Designing a minibinder for a TerB family tellurite resistance protein from Chromatiales

Target sequence: MIKRLLDQIVAVISAPASPTTDAAARDAAIRMATAVLMVDVARADHVFEDSEFERVLQLVQSHFRLAPEDAAELVSLASDKAEELTSAYEVTSILHQYLDADEEARIVGLLWQVAYADGQLDKYEDSLVLKISDLLHVSRGRVMRLKHDAAQEARQRSS

Starting binder sequence: SRLTKKERWYRVLRRLAPQAVERHLAENGGPESVPRSLAALRDFLRELDEAYRDPSKDVSDMMAPFRSYRARLAA

Predicted complex (target, then binder):
């Protein structure tokens, strides 16, 4: 399983984006690509805060309905991949190839939730989520509504 | 707020390991599976603590025993 997931991610990230005929491989690529972007946002200023790390684990688990152990393995692999990559473009092209507009918007919402993990948003995280949202072709109006939703959710978590 | 990568994963795995036993026993438990599951947990926690204390070891040296531990629970 883990070697196969790693092989799938290397192949998909290294090759031009194209549809696969294997639904399991597609779902694995979507999960890995999403997790990589979440880690990228959490590390936007080159510091991976503990609150953002815990939030990534929580959101990956809930969004993909993974057992906590599977979420931990996914985030570990995604962290390694994020350190290897120099650009979000290949990762976002995988997502854009497979996801519809509502699914892409949901990914942007996850990225804002990571960025607001400690209730505060820094300029590097803000800039990176906006860049990724452009690459996913999510409308700016929708991106800003998702940002406000994440900010409000973070305030309620703090109360 | 600035745990090392190794400290972060150590804390995660230390927390998840007993939860994995709890879930396994809730889904598959009979009286005979409790001693085996607790032995697997005890063996893993020893391996985890040893890897964490060894400065030459990294996250992968903790994740590999965790995968083996999960496989033992599922068997």
């Amino acid at each position: 399983m883990i070697k196969r997931l790693l092989d799938q991610i290397v192949a998909v990230i290294s090759a031009p984006a194209s549809p696969t005929t294997d639904a399991a491989a597609r779902d694995a690529a979507i999960r890995m690509a999403t997790a990589v972007l979440m880690v990228d946002v959490a590390r936007a200023d080159h510091v991976f805060e503990d609150s953002e790390f815990e939030r990534v684990l929580q959101l990956v688990q809930s969004h993909f309905r993974l057992a906590p152990e599977d979420a931990a393995e996914l985030v570990s692999l995604a962290s390694d991949k994020a350190e290897e990559l120099t650009s979000a473009y290949e990762v976002t092209s995988i997502l854009h190839q497979y996801l519809d507009a509502d699914e892409e918007a949901r990914i942007v919402g996850l990225l804002w939730q990571v960025a607001y993990a400690d209730g505060q948003l820094d300029k590097y995280e803000d800039s990176l989520v906006l860049k990724i949202s452009d690459l996913l072709h999510v409308s700016r109006g929708r991106v800003m509504r998702l940002k406000h939703d994440a900010a409000q959710e973070a305030r309620q978590r703090s109360s | 707020s600035r745990l090392t990568k190794k400290e972060r994963w150590y804390r995660v795995l230390r927390r998840l390991a007993p939860q994995a036993v709890e879930r396994h026993l809730a889904e598959n438990g009979g009286p005979e599976s409790v001693p085996r599951s607790l032995a697997a947990l005890r063996d893993f926690l020893r391996e985890l603590d040893e890897a964490y204390r060894d400065p030459s070891k990294d996250v992968s040296d903790m994740m590999a025993p965790f995968r083996s531990y999960r496989a033992r629970l599922a068997a």

All structures and binding effects described here come from computation, not measurement.

The first variant carries Arg70→Asn in the binder's third helix, and the mutation is predicted to be very harmful. In the starting design, Arg70 rests against the target's Glu69 and forms salt bridges with its Asp70 and Glu73. Asparagine is shorter and neutral, so it cannot pair with these acids in the same way. The variant has no reliable placement on the target, and the starting design remains the parent, the design on which new mutations are made.

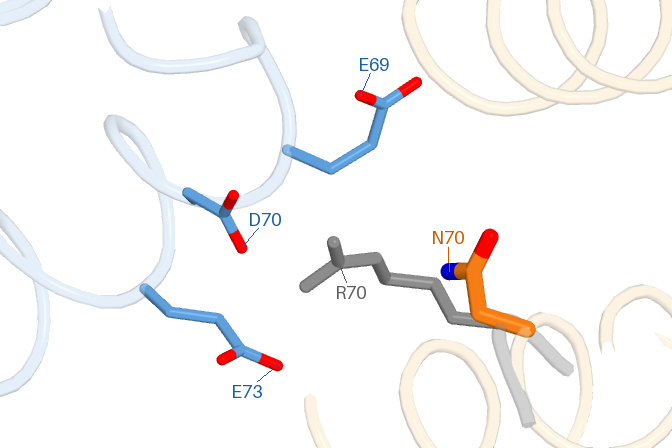
Arg70→Asn overlaid on the parent's pose near the target's Glu69, Asp70 and Glu73, with the old side chain gray, the new one orange and target residues blue. Throughout, dashed lines are the polar contacts of just the one model drawn; the description keeps to bonds found in a majority of the models.

With Val12→Tyr/Gly30→Ser, the predicted effect is positive. Binder position 12, in the first helix, touches the target's Phe53 and Leu57 both before and after, and tyrosine's broad ring plausibly covers this hydrophobic patch better than valine does. Elsewhere, the binder's Ser1 gains a hydrogen bond to the target's Asp50, and its Leu16 now reaches the target's Glu69. Position 30 lies in a binder loop and makes no lasting target contact as glycine or serine. Since the mutations arrive together, neither can take sole credit, and both go into the new parent.

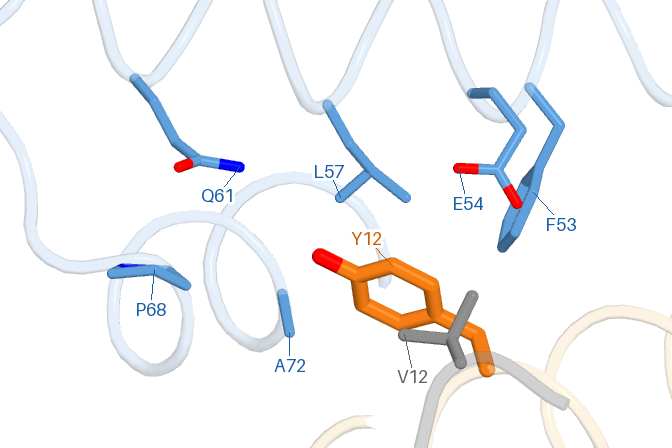
Val12→Tyr with the target's Phe53, Leu57 and nearby residues.

Arg2→Phe/Tyr12→Met is predicted to be strongly harmful. In the binder's opening loop, Arg2 only grazes the target's Asp50, and phenylalanine does little more than brush Phe48, Glu49 and Asp50. Met12 keeps the contacts with the target's Phe53 and Leu57 and adds Ala72, while the binder's Leu16 loses touch with Glu69. Giving up a ring, or a positive charge near acids, could be costly, but the two cannot be separated here.

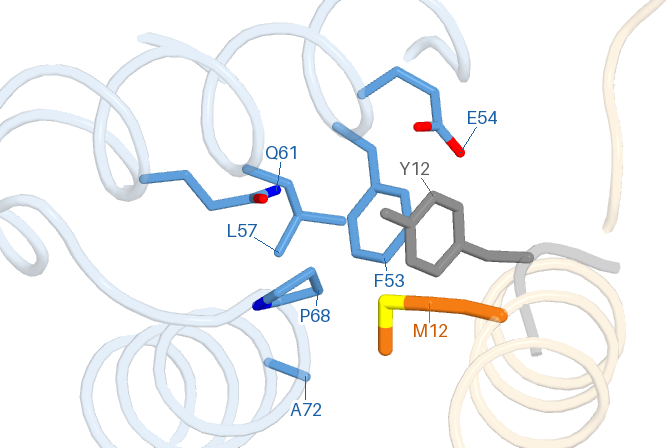
Tyr12→Met among the target's Phe53, Leu57 and Ala72.

Made on the Tyr12/Ser30 parent, Arg70→Asn has a large negative predicted effect. Asn70 still leans on the target's Glu69, but the salt bridges to Asp70 and Glu73 are gone. The binder also shifts, and at its far end Ser1 and Leu3 both let go of the target's Asp50. This suggests that Arg70 helps set the position of the whole binder.

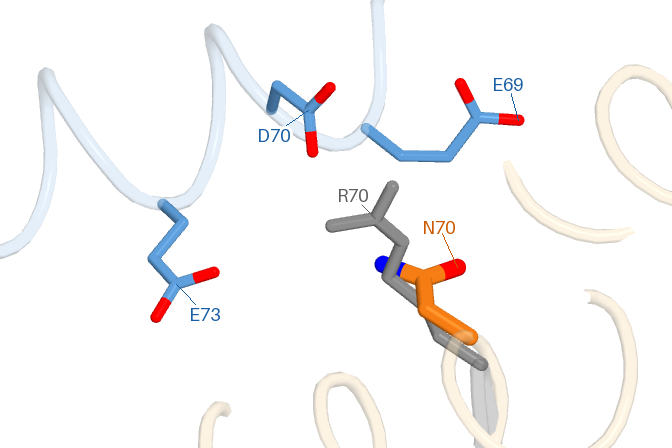
Arg70→Asn beside the target's Glu69, Asp70 and Glu73.

For Arg70→Tyr, the predicted effect is sharply negative. Tyrosine is large and can donate a hydrogen bond, but it has no positive charge for the target's Asp70 and Glu73. No dependable binding arrangement emerges, so bulk appears to be a poor substitute for arginine's salt bridges.

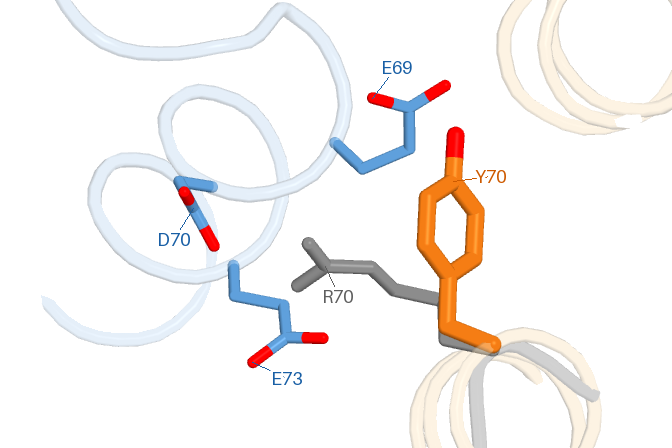
Arg70→Tyr overlaid on the parent's pose, with the target's Glu69, Asp70 and Glu73.

Arg23→Ser, in the binder's first helix, is predicted to be very harmful. Arg23 lies against the target's Pro68 and forms a salt bridge with Glu69, whereas the short serine holds on to nothing. The binder's Arg67 picks up some packing against the target's Glu73, which evidently does not compensate for the lost reach and charge.

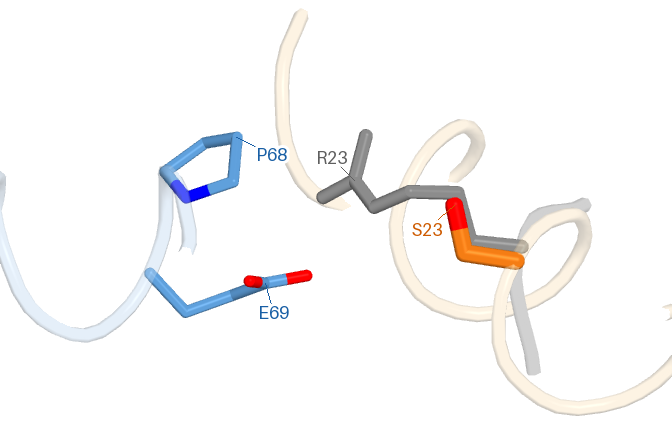
Arg23→Ser next to the target's Pro68 and Glu69.

The predicted effect of Tyr12→Glu is strongly negative. Glutamate still touches the target's Phe53 and Leu57, but it puts a charge against hydrophobic side chains on an already acidic surface. The binder's Arg15 loses its salt bridge to the target's Glu54, Ser1 its hydrogen bond to Asp50, and Leu16 its contact with Glu69. A new salt bridge from binder Arg2 to target Glu49 is not enough to offset what is probably a chemical mismatch.

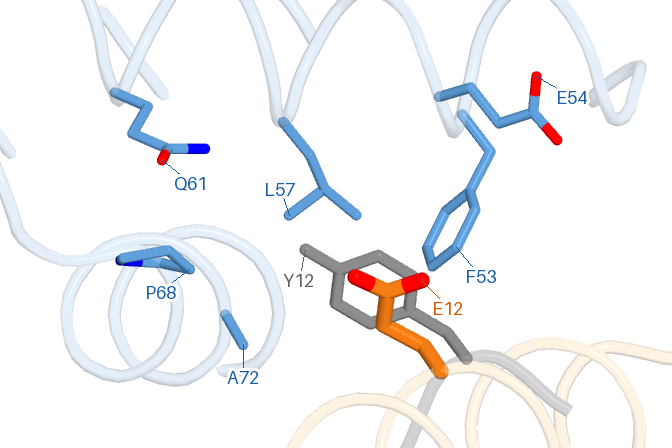
Tyr12→Glu with the target's Phe53, Glu54 and Leu57.

Tyr12→Ile is predicted to be highly harmful. Isoleucine meets the same target residues, Phe53 and Leu57, and the only contact lost is between the binder's Leu16 and the target's Glu69. That small change does not fully explain so large a drop. Hydrophobicity alone seems insufficient at position 12, and the size or flat shape of tyrosine may matter, since isoleucine is branched like the original valine.

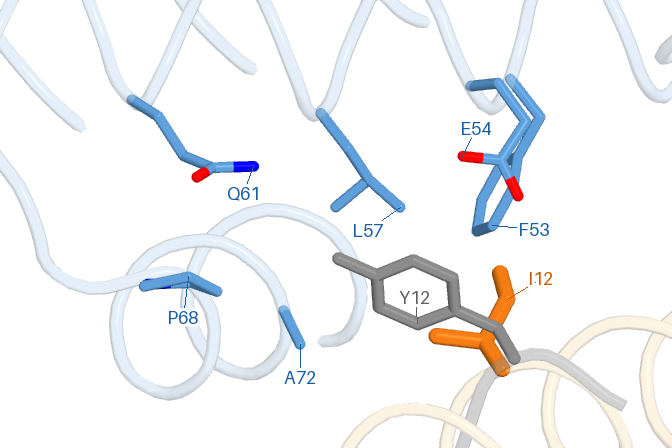
Tyr12→Ile against the target's Phe53 and Leu57.

Arg70→Leu brings a large negative predicted effect. Leucine keeps the packing against the target's Glu69, much as the hydrocarbon stem of arginine does, but it cannot form salt bridges with Asp70 and Glu73. The binder's Ser1 also loses its hydrogen bond to the target's Asp50. The charged tip looks like the valuable part of Arg70.

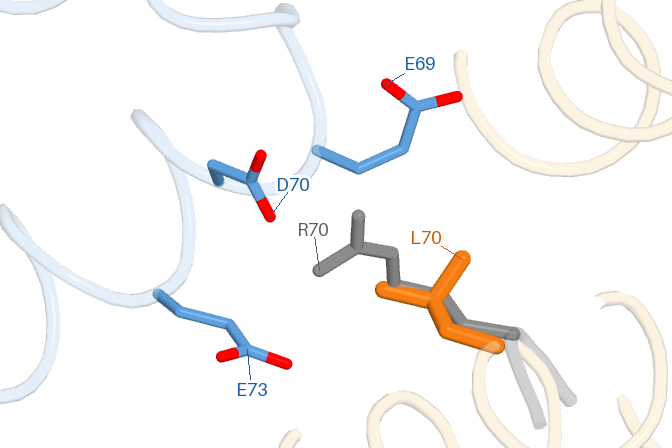
Arg70→Leu near the target's Glu69, Asp70 and Glu73.

Together, Leu3→Phe/Phe66→His are predicted to be very harmful. In the parent, Leu3 in the binder's opening loop touches the target's Asp50, and Phe66 in its third helix rests on the target's Glu69. One mutation adds bulk and the other brings a smaller, more polar ring. The variant's placement is too uncertain to show new contacts, and either mutation could be responsible.

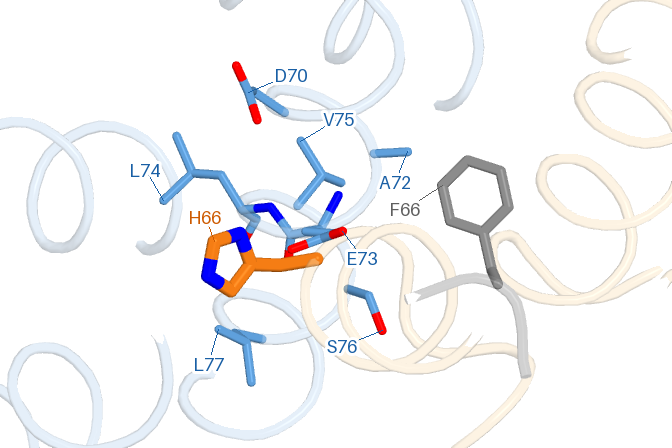
Phe66→His overlaid on the parent's pose, with the target's Asp70, Ala72, Glu73 and neighbors.

For Lys5→Arg/Tyr12→Ala, the predicted effect is heavily negative. Lys5, in the binder's first helix, has salt bridges to the target's Asp80 and Glu83, and arginine keeps the charge these need. Alanine, however, removes the ring that covers the target's Phe53 and Leu57. That loss would fit the other results at position 12, but the variant settles into no clear pose and the mutations are not tested apart.

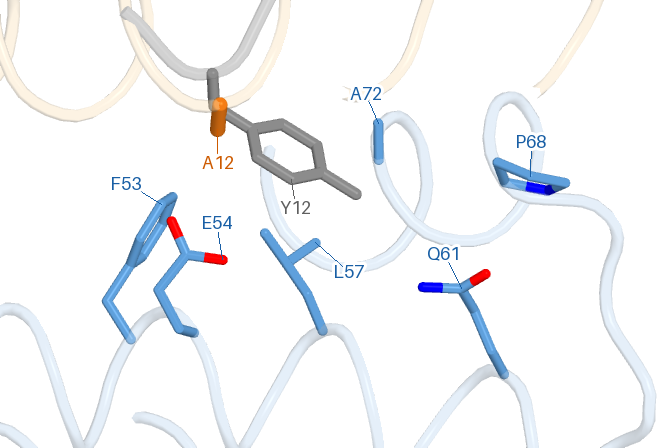
Tyr12→Ala facing the target's Phe53, Leu57 and surrounding residues.

Arg70→Glu is predicted to be severely harmful. It replaces the partner of the target's Asp70 and Glu73 with another acid, likely turning attraction into repulsion, and the modelled binder finds no convincing position. Polar, aromatic, aliphatic and acidic replacements have now all fared badly here, and what they share is the lack of a positive charge.

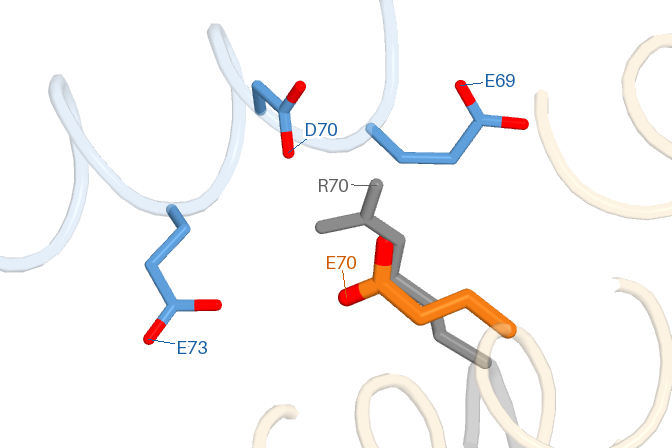
Arg70→Glu with the target's Glu69, Asp70 and Glu73.

One turn earlier in the same binder helix, Arg67→Glu has a strongly negative predicted effect. Arg67 forms a salt bridge with the target's Glu73. The glutamate still packs against that residue, but now two negative charges sit close together, which probably explains the drop. The parent keeps its arginine.

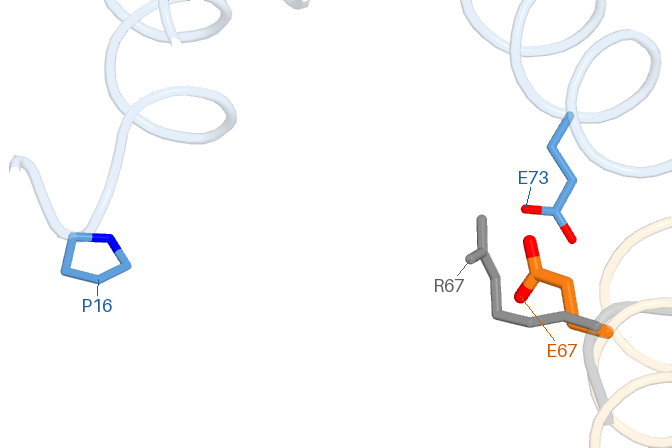
Arg67→Glu with the target's Glu73 and Pro16.

Leu16→Met/Phe66→Leu is predicted to be harmful. Both binder positions keep their target partners, Pro68 and Glu69 for position 16 in the first helix and Glu69 for position 66. Around them, the binder's Tyr12 gains a hydrogen bond to the target's Gln61 and Met63 gains contact with Ala72, while Ser1 parts from Asp50 and Ala20 from Glu69. With gains and losses so mixed, the contacts give no clear explanation, and neither mutation is carried forward.

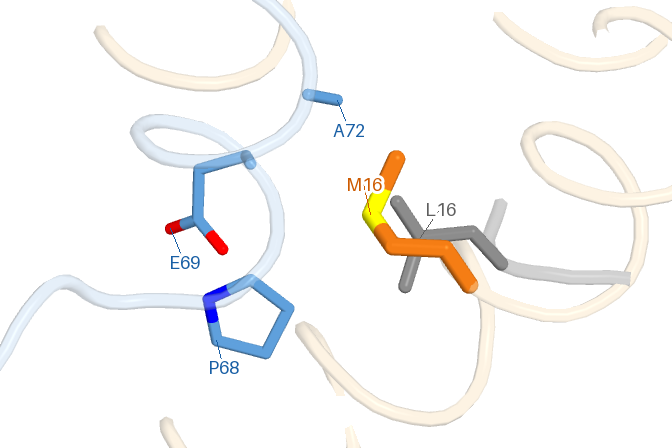
Leu16→Met beside the target's Pro68, Glu69 and Ala72.

With Arg23→Tyr, the predicted effect is large and negative. The ring lies against the target's Ala67 and Pro68, but the salt bridge to Glu69 disappears. The binder's His24 gains a hydrogen bond to that glutamate, and its Phe66 and Arg67 add packing with the target's Ala72 and Glu73. Meanwhile, binder Ser1 and Met63 lose their contacts with Asp50 and Glu73, respectively. As with serine, the missing charge at position 23 is a likely cause, and extra contacts nearby do not make up for it.

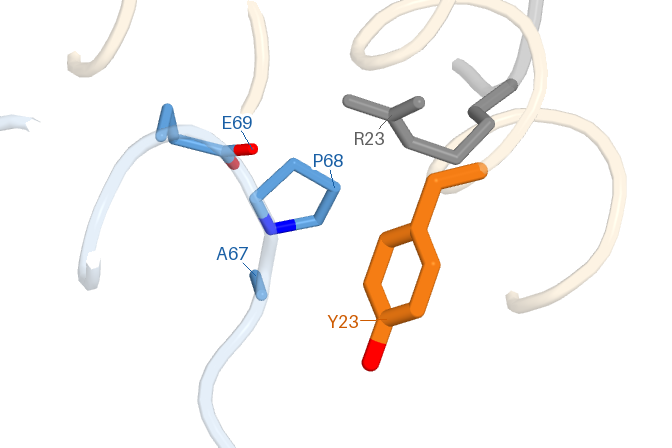
Arg23→Tyr with the target's Ala67, Pro68 and Glu69.

The combination Arg23→Leu/Met63→Thr is predicted to be very harmful. Leucine cannot supply the salt bridge to the target's Glu69, and threonine shortens a side chain in the binder's third helix that packs against the target's Glu73 and Ser76. The binder cannot be placed with any certainty. Since other replacements of Arg23 do great damage alone, this says little about Thr63 itself.

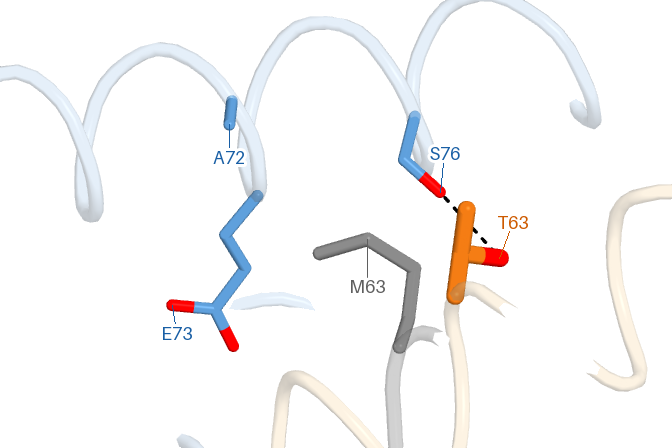
Met63→Thr near the target's Ala72, Glu73 and Ser76.

Ala20→Val, in the binder's first helix, is predicted to be helpful. Both side chains touch the target's Glu69, and valine's two extra carbons may fit more snugly against the glutamate's stem. The binder's Arg23 gives up its contact with the target's Pro68 but keeps the salt bridge to Glu69, and Arg67 gains packing against Glu73. Val20 joins Tyr12 and Ser30 in the parent.

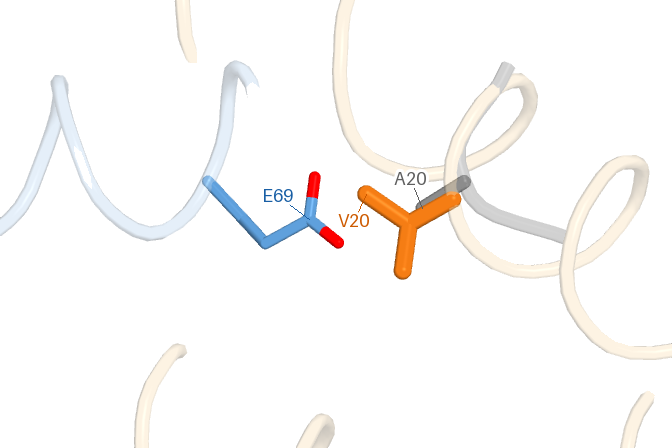
Ala20→Val against the target's Glu69.

The predicted effect of Lys5→Met is positive. In the current parent, the binder's Lys5 has a salt bridge to the target's Glu83. Methionine gives this up and packs against the target's Phe48 and Phe53 instead. The binder's Tyr12 also gains contact with the target's Glu54, while Ser1 loses its hydrogen bond to Asp50. A flexible hydrophobic side chain suits aromatic rings, and covering them appears to be worth more than this particular salt bridge. Met5 is carried forward.

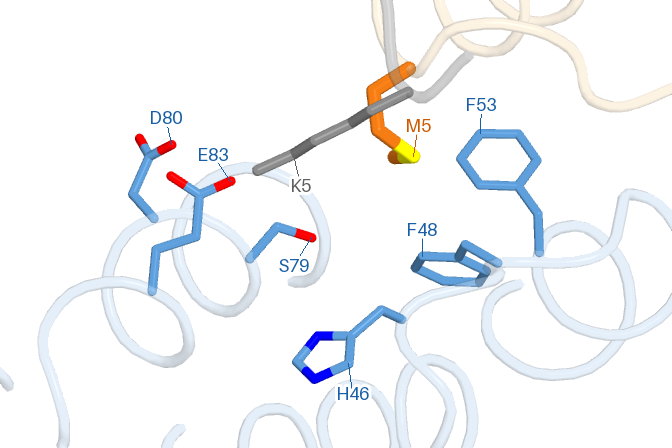
Lys5→Met with the target's Phe48, Phe53, Asp80 and Glu83.

Arg8→Tyr/Phe66→Tyr is predicted to be strongly harmful. Arg8, in the binder's first helix, does several jobs: it hydrogen bonds to the backbone of the target's Phe48, packs against Phe48, Glu49 and Phe53, and forms a salt bridge with Asp50. Tyrosine is unlikely to do all of them. The other mutation adds a hydroxyl to the ring resting on the target's Glu69. No trustworthy pose results, and although the loss of Arg8 is a natural suspect, its share of the damage is unknown.

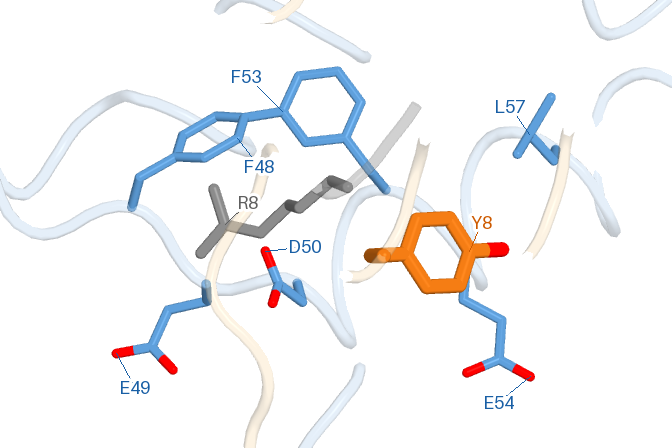
Arg8→Tyr with the target's Phe48, Glu49, Asp50 and Phe53.

The best design overall carries Lys5→Met/Val12→Tyr/Ala20→Val/Gly30→Ser. It is predicted to bind much better than the starting design, and its interface is modelled with confidence.

Final binder sequence: SRLTMKERWYRYLRRLAPQVVERHLAENGSPESVPRSLAALRDFLRELDEAYRDPSKDVSDMMAPFRSYRARLAA

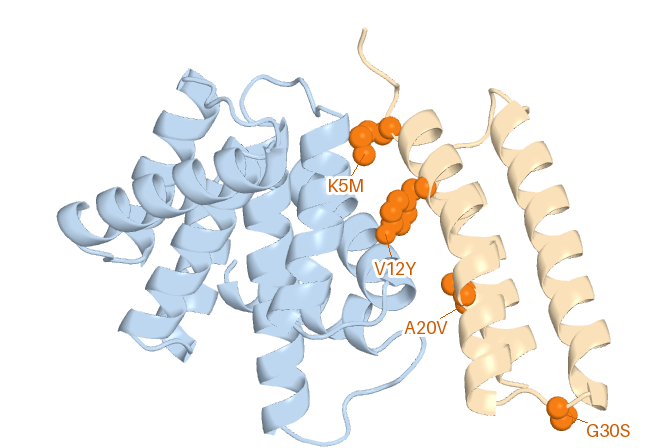
The final complex, with the target pale blue, the binder pale orange and the side chains that differ from the start shown as orange spheres.

For this target, the predictions favor a binder that covers a hydrophobic patch and meets the surrounding acids with positive charges. On the patch, they favor methionine at binder position 5 against the target's Phe48 and Phe53, and tyrosine at position 12 against Phe53 and Leu57. The binder's Trp9, never mutated, lies between them and touches the target's Phe53, Ala72, Val75 and Ser76. Further along, the binder's Leu16, Val20 and Phe66 pack around the target's Glu69, with valine preferred to alanine at position 20, and Met63 rests on Glu73 and Ser76.

Among the charges, the predictions most clearly favor arginine at binder position 70 for the target's Asp70 and Glu73, and at position 23 for Glu69. Binder Arg8 and Arg15 pair with the target's Asp50 and Glu54, though neither is tested alone. The changes to avoid are neutral replacements for Arg23 or Arg70, acids at binder positions 12, 67 or 70, and smaller side chains in place of Tyr12. Not every salt bridge needs to stay: at position 5, the predictions prefer hydrophobic packing.